# A nanobody against a RelE/ParE family toxin

A loop leucine followed by two glycines stands out in an otherwise arginine-rich site on this target, a type II toxin-antitoxin system RelE/ParE family toxin from Actinomycetes. All structures and binding outcomes here are predictions, and none has been tested by experiment.

Target sequence: MTYEIVWSDGAIDHLAALNERHPEAAALITAGVYDLAANPRPANASRLGGSDVYRLLLGYYRVLYEVQDKTVTVDVLSVGRSDRAR

Starting nanobody: EVQLVESGGGLVKPGGSLRLSCAASGFTLSDYDMAWFRQAPGKEREFVSAILTDGLTIYARSVKGRFTISRDNAKNSLYLQMNSLRAEDTAVYYCAAVEDESSSLEGGKFDYWGQGTLVTVSS

Modelled complex:
Amino acid sequence: MTYEIVWSDGAIDHLAALNERHPEAAALITAGVYDLAANPRPANASRLGGSDVYRLLLGYYRVLYEVQDKTVTVDVLSVGRSDRAR
Amino acid sequence: EVQLVESGGGLVKPGGSLRLSCAASGFTLSDYDMAWFRQAPGKEREFVSAILTDGLTIYARSVKGRFTISRDNAKNSLYLQMNSLRAEDTAVYYCAAVEDESSSLEGGKFDYWGQGTLVTVSS
Repeated sequence: MTYEIVWSDGAIDHLAALNERHPEAAALITAGVYDLAANPRPANASRLGGSDVYRLLLGYYRVLYEVQDKTVTVDVLSVGRSDRAR
Repeated sequence: EVQLVESGGGLVKPGGSLRLSCAASGFTLSDYDMAWFRQAPGKEREFVSAILTDGLTIYARSVKGRFTISRDNAKNSLYLQMNSLRAEDTAVYYCAAVEDESSSLEGGKFDYWGQGTLVTVSS
């Protein structure tokens, strides 16, 4: 089963800004997100609380996304950094 | 000194509503991922809702559609509007802030916690 990847306007804006400054990081994030289509719950993702929202960890970055099993959709909500130093 | 102070708890009948407040001092609330947790007697603390620095809101399945998290940056305060309350919502509700990454709201370390406010939903 292949999930459709849908980007929120906010997540698109985050990725575009990152691509201007760190295109390698933007490419890493894009690839990791597209891998969710085949496997929306990979080993480098964890569910946040008792919600449908997951955090995908990619180096110093994280992607927040929601899995909609009823519509076979992954909603990409936010892209940001995951490290403590910032 | 950093403090989080919850208020607004009380006794309410099933189907009722309550609005919880969390006043923050000693830090700028909008710079942190903020969350509500709750703990019922004899149970482990569980995640209720969060609002992230970019404004994204997250809800546990058990409260989604009934609870609304919000913040007021001018008052440096976090809120939880609880509607359609049920007996299983009875718990002490805690406000929390995460200074570092938002990586583990479920079981992660929160840098600051409030003292809690009791919500009782009973006939």

Numbering runs sequentially along each chain, with no antibody scheme. Residues belong to the binder unless marked as the target's, so that loop leucine is target L48.

At the start, framework F47 rests against target G49, while R61 and K64 form salt bridges with target D52 and E66, respectively. CDR2 meets the target's strands, and CDR3 reaches target R55 and R84. Each trial modifies the working design, the best so far, and is compared with it.

## CDR2 and CDR3 along the strands and the leucine loop

Trial 1 combines D54L and L56T, and computed binding goes down. In the starting design, D54 hydrogen-bonds to target S78 and L56 lies against target L77. The variant has no reliable pose. Leucine cannot make that hydrogen bond and threonine offers less nonpolar surface, so either change could be responsible.

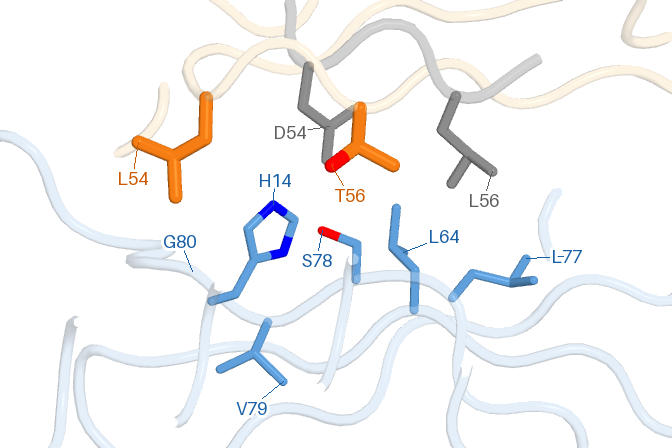
D54L and L56T near target L64, L77 and S78, with old side chains gray, new ones orange and target residues blue. Here and below, any dashes link polar atoms that lie close in one sampled model; the text counts only contacts that most of the models share.

Trial 2, E106R, is predicted to impair binding. E106 only grazes target L48, and the arginine variant cannot be placed with confidence. Reversing a negative charge may be unfavorable near target R47 and R84, although no salt bridge is there to lose.

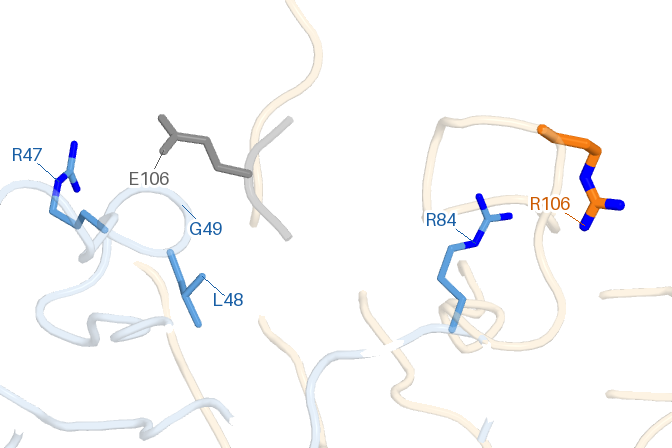
E106R overlaid on the earlier pose, with target R47, L48, G49 and R84.

Trial 3 makes S103A and leaves computed binding about level. Serine and alanine both hydrogen-bond to target R55 through the backbone, which suggests that the hydroxyl is dispensable in this pose. The working design keeps serine.

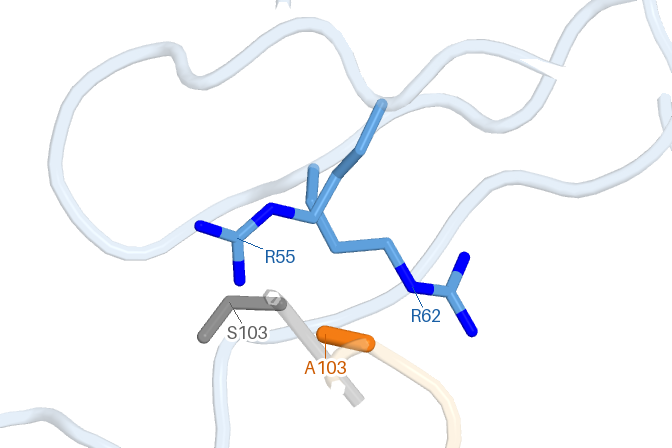
S103A beside target R55 and R62.

In trial 4, L105D brings a predicted loss. L105 has no consistent target contact, and the variant has no dependable pose, so contacts do not explain the result. One possibility is that a charge sits poorly near nonpolar target L48.

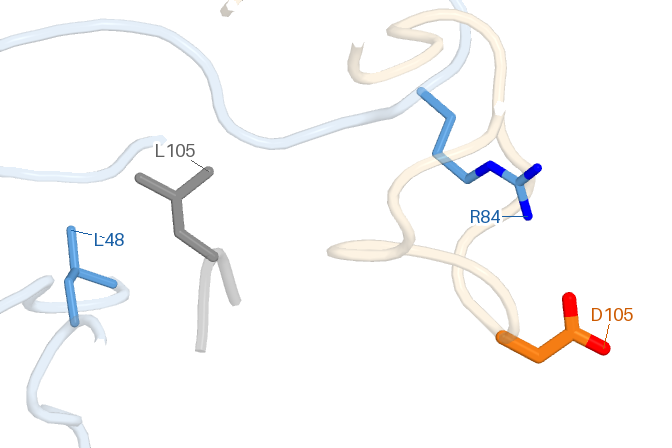
L105D superimposed on the earlier pose, with target L48 and R84.

Trial 5 pairs D54P with E101K, and computed binding falls. Beforehand, D54 bonds to target S78 and E101 brushes target D83; afterward, the placement is uncertain. Proline restricts the backbone and lysine brings positive charge toward a basic surface, but their effects cannot be separated.

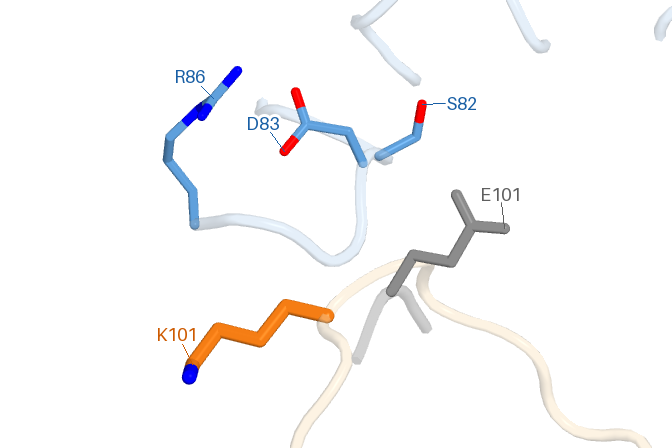
E101K on the earlier pose, with target S82, D83 and R86.

Trial 6, I58W, gives a predicted loss. I58 makes a nonpolar contact with target V53, whereas the tryptophan variant finds no convincing pose. The indole ring is probably too bulky for a spot that accommodates isoleucine.

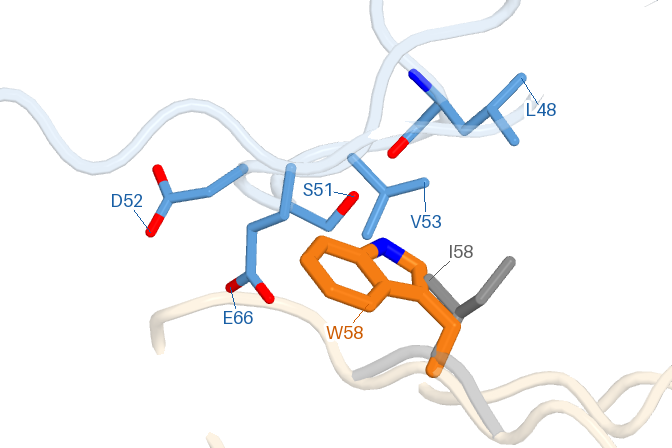
I58W overlaid on the earlier pose, with target S51, D52, V53 and E66.

With L105K in trial 7, computed binding goes down. The leucine has no steady partner to lose, yet the lysine variant cannot be reliably placed. Since both charge signs fare poorly here, losing leucine is a likelier cause than either particular charge.

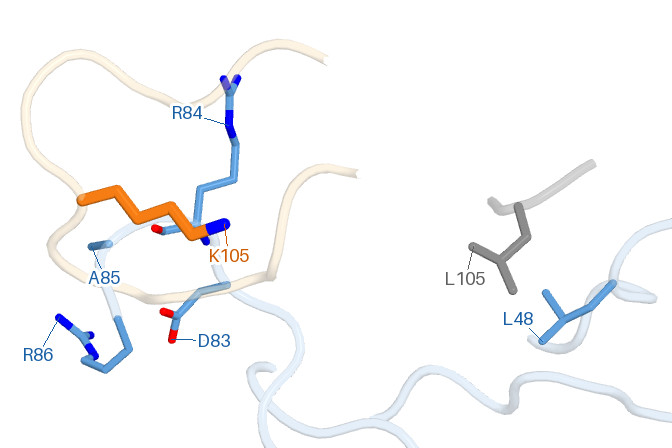
L105K on the earlier pose, with target L48, D83, R84 and R86.

Trial 8 introduces E101Y and S103Q, with predicted binding essentially unchanged. The pose shifts: position 101 exchanges a faint contact with target D83 for packing against target L48. Position 103 gives up its backbone bond to target R55, instead hydrogen-bonding to the backbone of target S82 and leaning on target D83. The new contacts seem to balance the old, and neither change is kept.

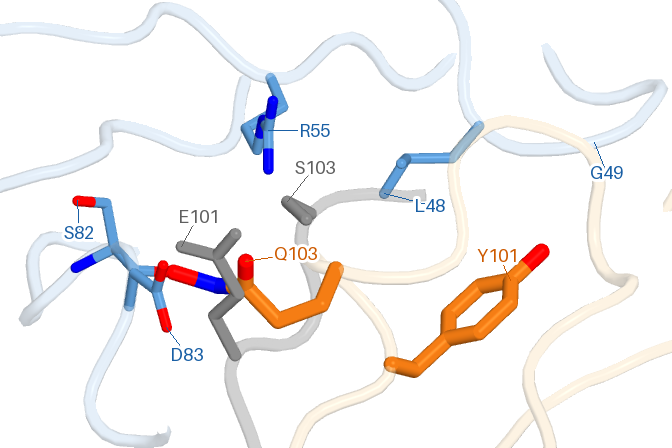
E101Y and S103Q with target L48, R55, S82 and D83.

L56W, in trial 9, is predicted to impair binding. The leucine's fit against target L77 gives way to an uncertain pose. As at position 58, a larger hydrophobic side chain may simply lack room.

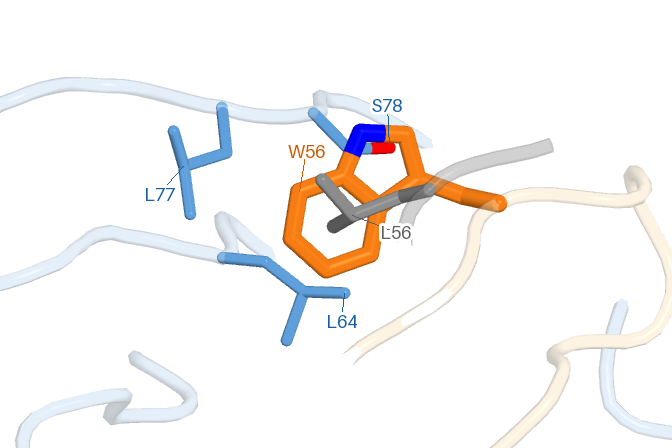
L56W beside target L64, L77 and S78.

## The end of CDR2 and the nonpolar contacts

Trial 10 makes Y59N, a predicted gain. Tyrosine and asparagine both only skim target S51, so the local contact does not explain it. Elsewhere, K64 gains a salt bridge to target D52 and L105 settles against target L48, suggesting that the smaller residue lets the binder seat differently. Y59N enters the working design.

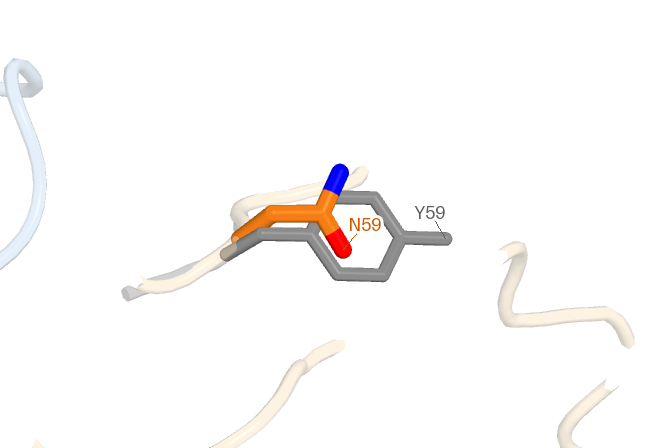
Y59N, with no target residue close enough to be drawn.

Trial 11 combines L56A and E101N, and computed binding drops sharply. In the working design, L56 now touches both target L64 and L77, while E101 lies at the fringe of target R62, R81 and R84. The variant has no trustworthy pose. Alanine removes most of the packing surface and asparagine removes a complementary charge, and either could matter.

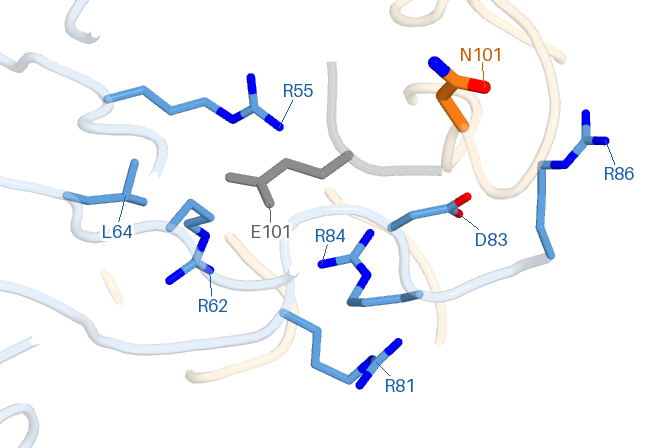
E101N superimposed on the earlier pose, with target R62, R81 and R84.

In trial 12, D33E with L52T produces a large predicted loss. D33 in CDR1 has no steady target contact and L52 only brushes target L64, yet the variant's placement becomes unreliable. Such sparse contacts do not account for the result; one or both residues may help shape the binder's loops.

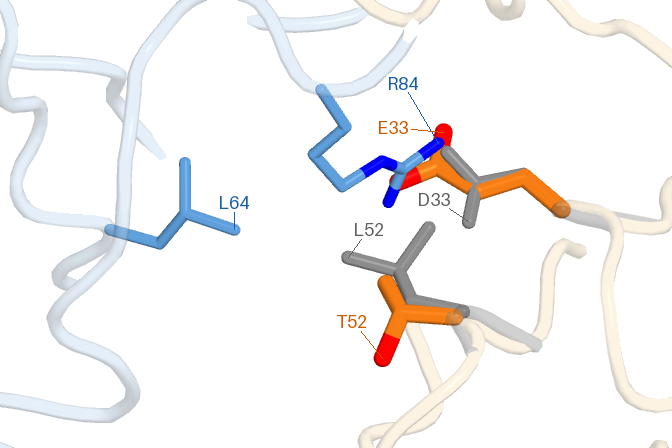
D33E and L52T on the earlier pose, with target L64 and R84.

Trial 13, L105V, is predicted to impair binding severely. L105 now rests on target L48, and the valine variant yields no dependable pose. Valine is nonpolar but shorter, and it branches next to the backbone. Together with the aspartate and lysine results, this suggests that leucine's shape matters as well as its hydrophobicity.

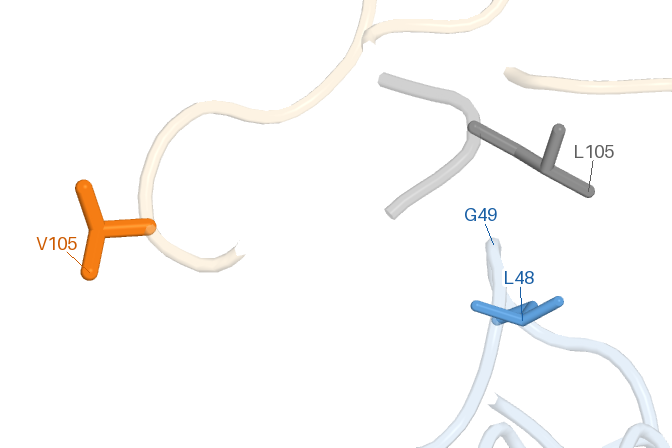
L105V overlaid on the earlier pose, with target L48 and G49.

## Around the target's strand arginines and C-terminal tail

Trial 14 makes D100S, and computed binding goes up. D100, which initially formed a salt bridge with target R84, by now only grazes target D83, R84 and R86. Serine keeps just the faint contact with target D83. S102 gains a backbone hydrogen bond to target R55 and S103 gains a hydrogen bond to target R62, while K64 loses its bridge to target E66. Removing a poorly paired charge may let CDR3 settle better. The working design now carries Y59N and D100S.

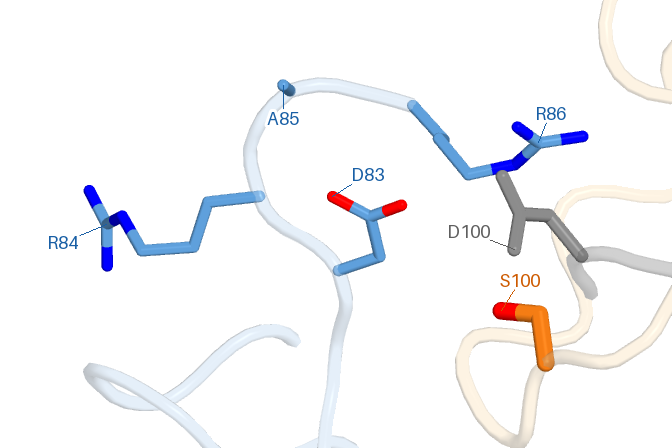
D100S beside target D83, R84, A85 and R86.

Trial 15, S102A, brings a predicted loss. S102 lies against target S82 and bonds through its backbone to target R55, while alanine holds no steady contact. The bond from S103 to target R62 also disappears, although K64 regains target E66. The serine side chain may support the loop shape that these hydrogen bonds require.

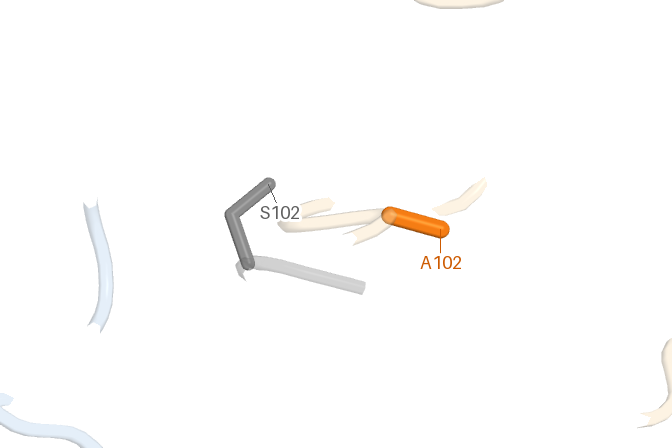
S102A with the old binder laid onto the new pose and no target residue near enough to be drawn.

Trial 16 pairs S103W with F110D, and computed binding falls steeply. In a shifted pose, position 103 keeps its contact with target L64, adds target L48, and trades its hydrogen bond to target R62 for a backbone bond to target R55. E99 gains a salt bridge to target R84, but S102 loses both its contacts. Neither residue at 110 steadily touches the target, so any harm from F110D is probably indirect, perhaps through the base of CDR3. New packing alone does not guarantee a predicted gain.

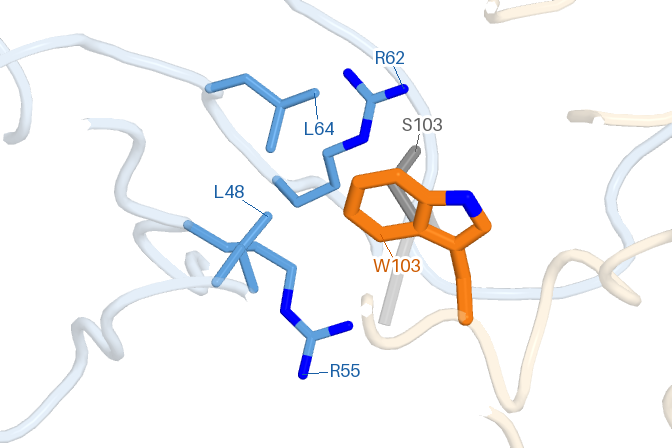
S103W among target L48, R55, R62 and L64.

S103E and K109Y, in trial 17, give a large predicted loss. In the working design, S103 engages target R62 and L64, while K109 lies along target R86 and hydrogen-bonds to its backbone. The variant cannot be confidently positioned. Glutamate might crowd the site despite its complementary charge, or tyrosine might disrupt the contact with the tail.

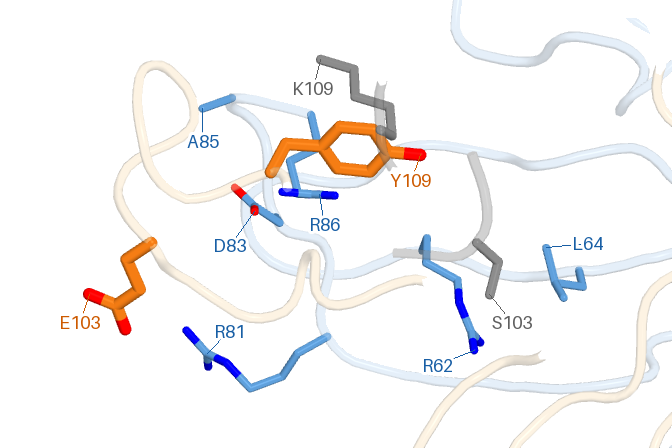
S103E and K109Y on the earlier pose, with target R62, L64 and R86.

Trial 18 combines D54I and S100G, and computed binding rises sharply. Position 54 exchanges its hydrogen bond to target S78 for light contacts with target R62, L64 and S78. Position 100 loses its faint touch on target D83. E101 now forms a salt bridge with target R62 and a backbone-to-backbone hydrogen bond with target R86, and K64 recovers target E66. Meanwhile, S102 releases target R55 and S82, and S103 loses its bond to target R62.

Glycine's flexibility may let CDR3 present E101, and removing the charge at 54 may leave target R62 freer to pair with it. Neither change is tested alone, so the credit belongs to the pair, and both join the working design.

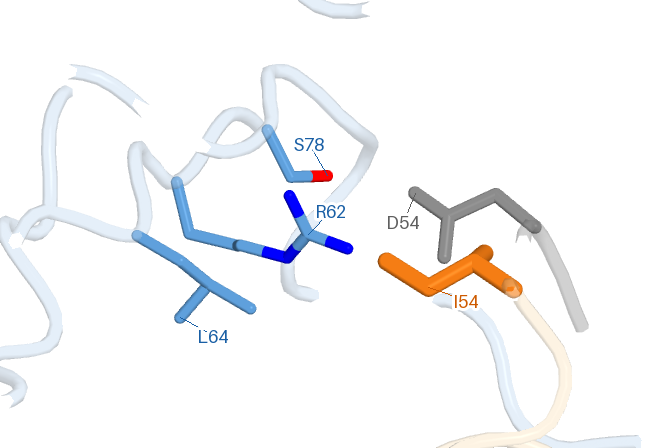
D54I beside target R62, L64 and S78.

Trial 19 makes E99S and G100Y, which are predicted to impair binding greatly. E99 only brushes target R86 and G100 has no steady contact, yet the variant lacks a reliable pose. Direct contacts explain little here. Tyrosine may obstruct the loop's conformation, or losing an acid may reduce attraction to the basic tail.

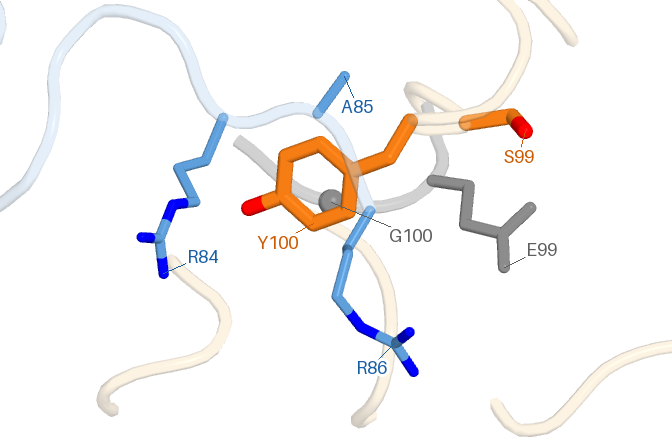
E99S and G100Y overlaid on the earlier pose, with target R84, A85 and R86.

## The whole interface

The best design of the series is that of trial 18. It differs from the start by D54I, Y59N and D100G, has a confidently modelled interface, and is predicted to bind far better.

Final nanobody: EVQLVESGGGLVKPGGSLRLSCAASGFTLSDYDMAWFRQAPGKEREFVSAILTIGLTINARSVKGRFTISRDNAKNSLYLQMNSLRAEDTAVYYCAAVEGESSSLEGGKFDYWGQGTLVTVSS

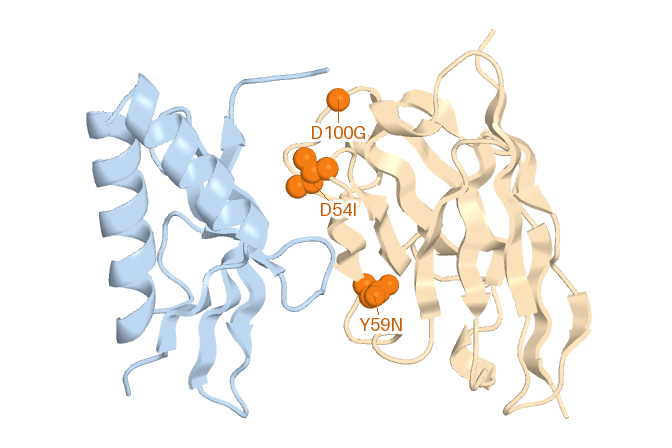
The final complex, with the target pale blue, the binder pale orange and side chains that differ from the start as orange spheres.

The predictions favor medium-sized aliphatic side chains at the target's nonpolar spots: L56 against target L64 and L77, I58 against target V53, and L105 against target L48. Charge pairs complete the interface, with E101 meeting target R62 while its backbone holds target R86, and K64 bridging target D52 and E66. R61 pairs with target D52 and bonds to the backbone of target G50, despite lying near the like charge of target R47, and F47 covers target G49. The three framework residues are never varied, so their roles rest on modelled contacts alone.

The favored changes themselves make little direct contact: asparagine at 59, serine over aspartate at 100, and, better still, glycine at 100 together with isoleucine at 54. They appear to work by helping other residues engage the target.

The predictions disfavor tryptophan at 56 or 58, a charged residue or valine at 105, arginine at 106, and alanine at 102 in the pose where that serine contacts the target. Less certainly, because the evidence comes from paired changes, they also argue against shrinking L56 or putting lysine or asparagine at 101. Overall, they favor a binder that keeps its aliphatic contacts closely fitted and offers an acidic CDR3 to the target's arginines.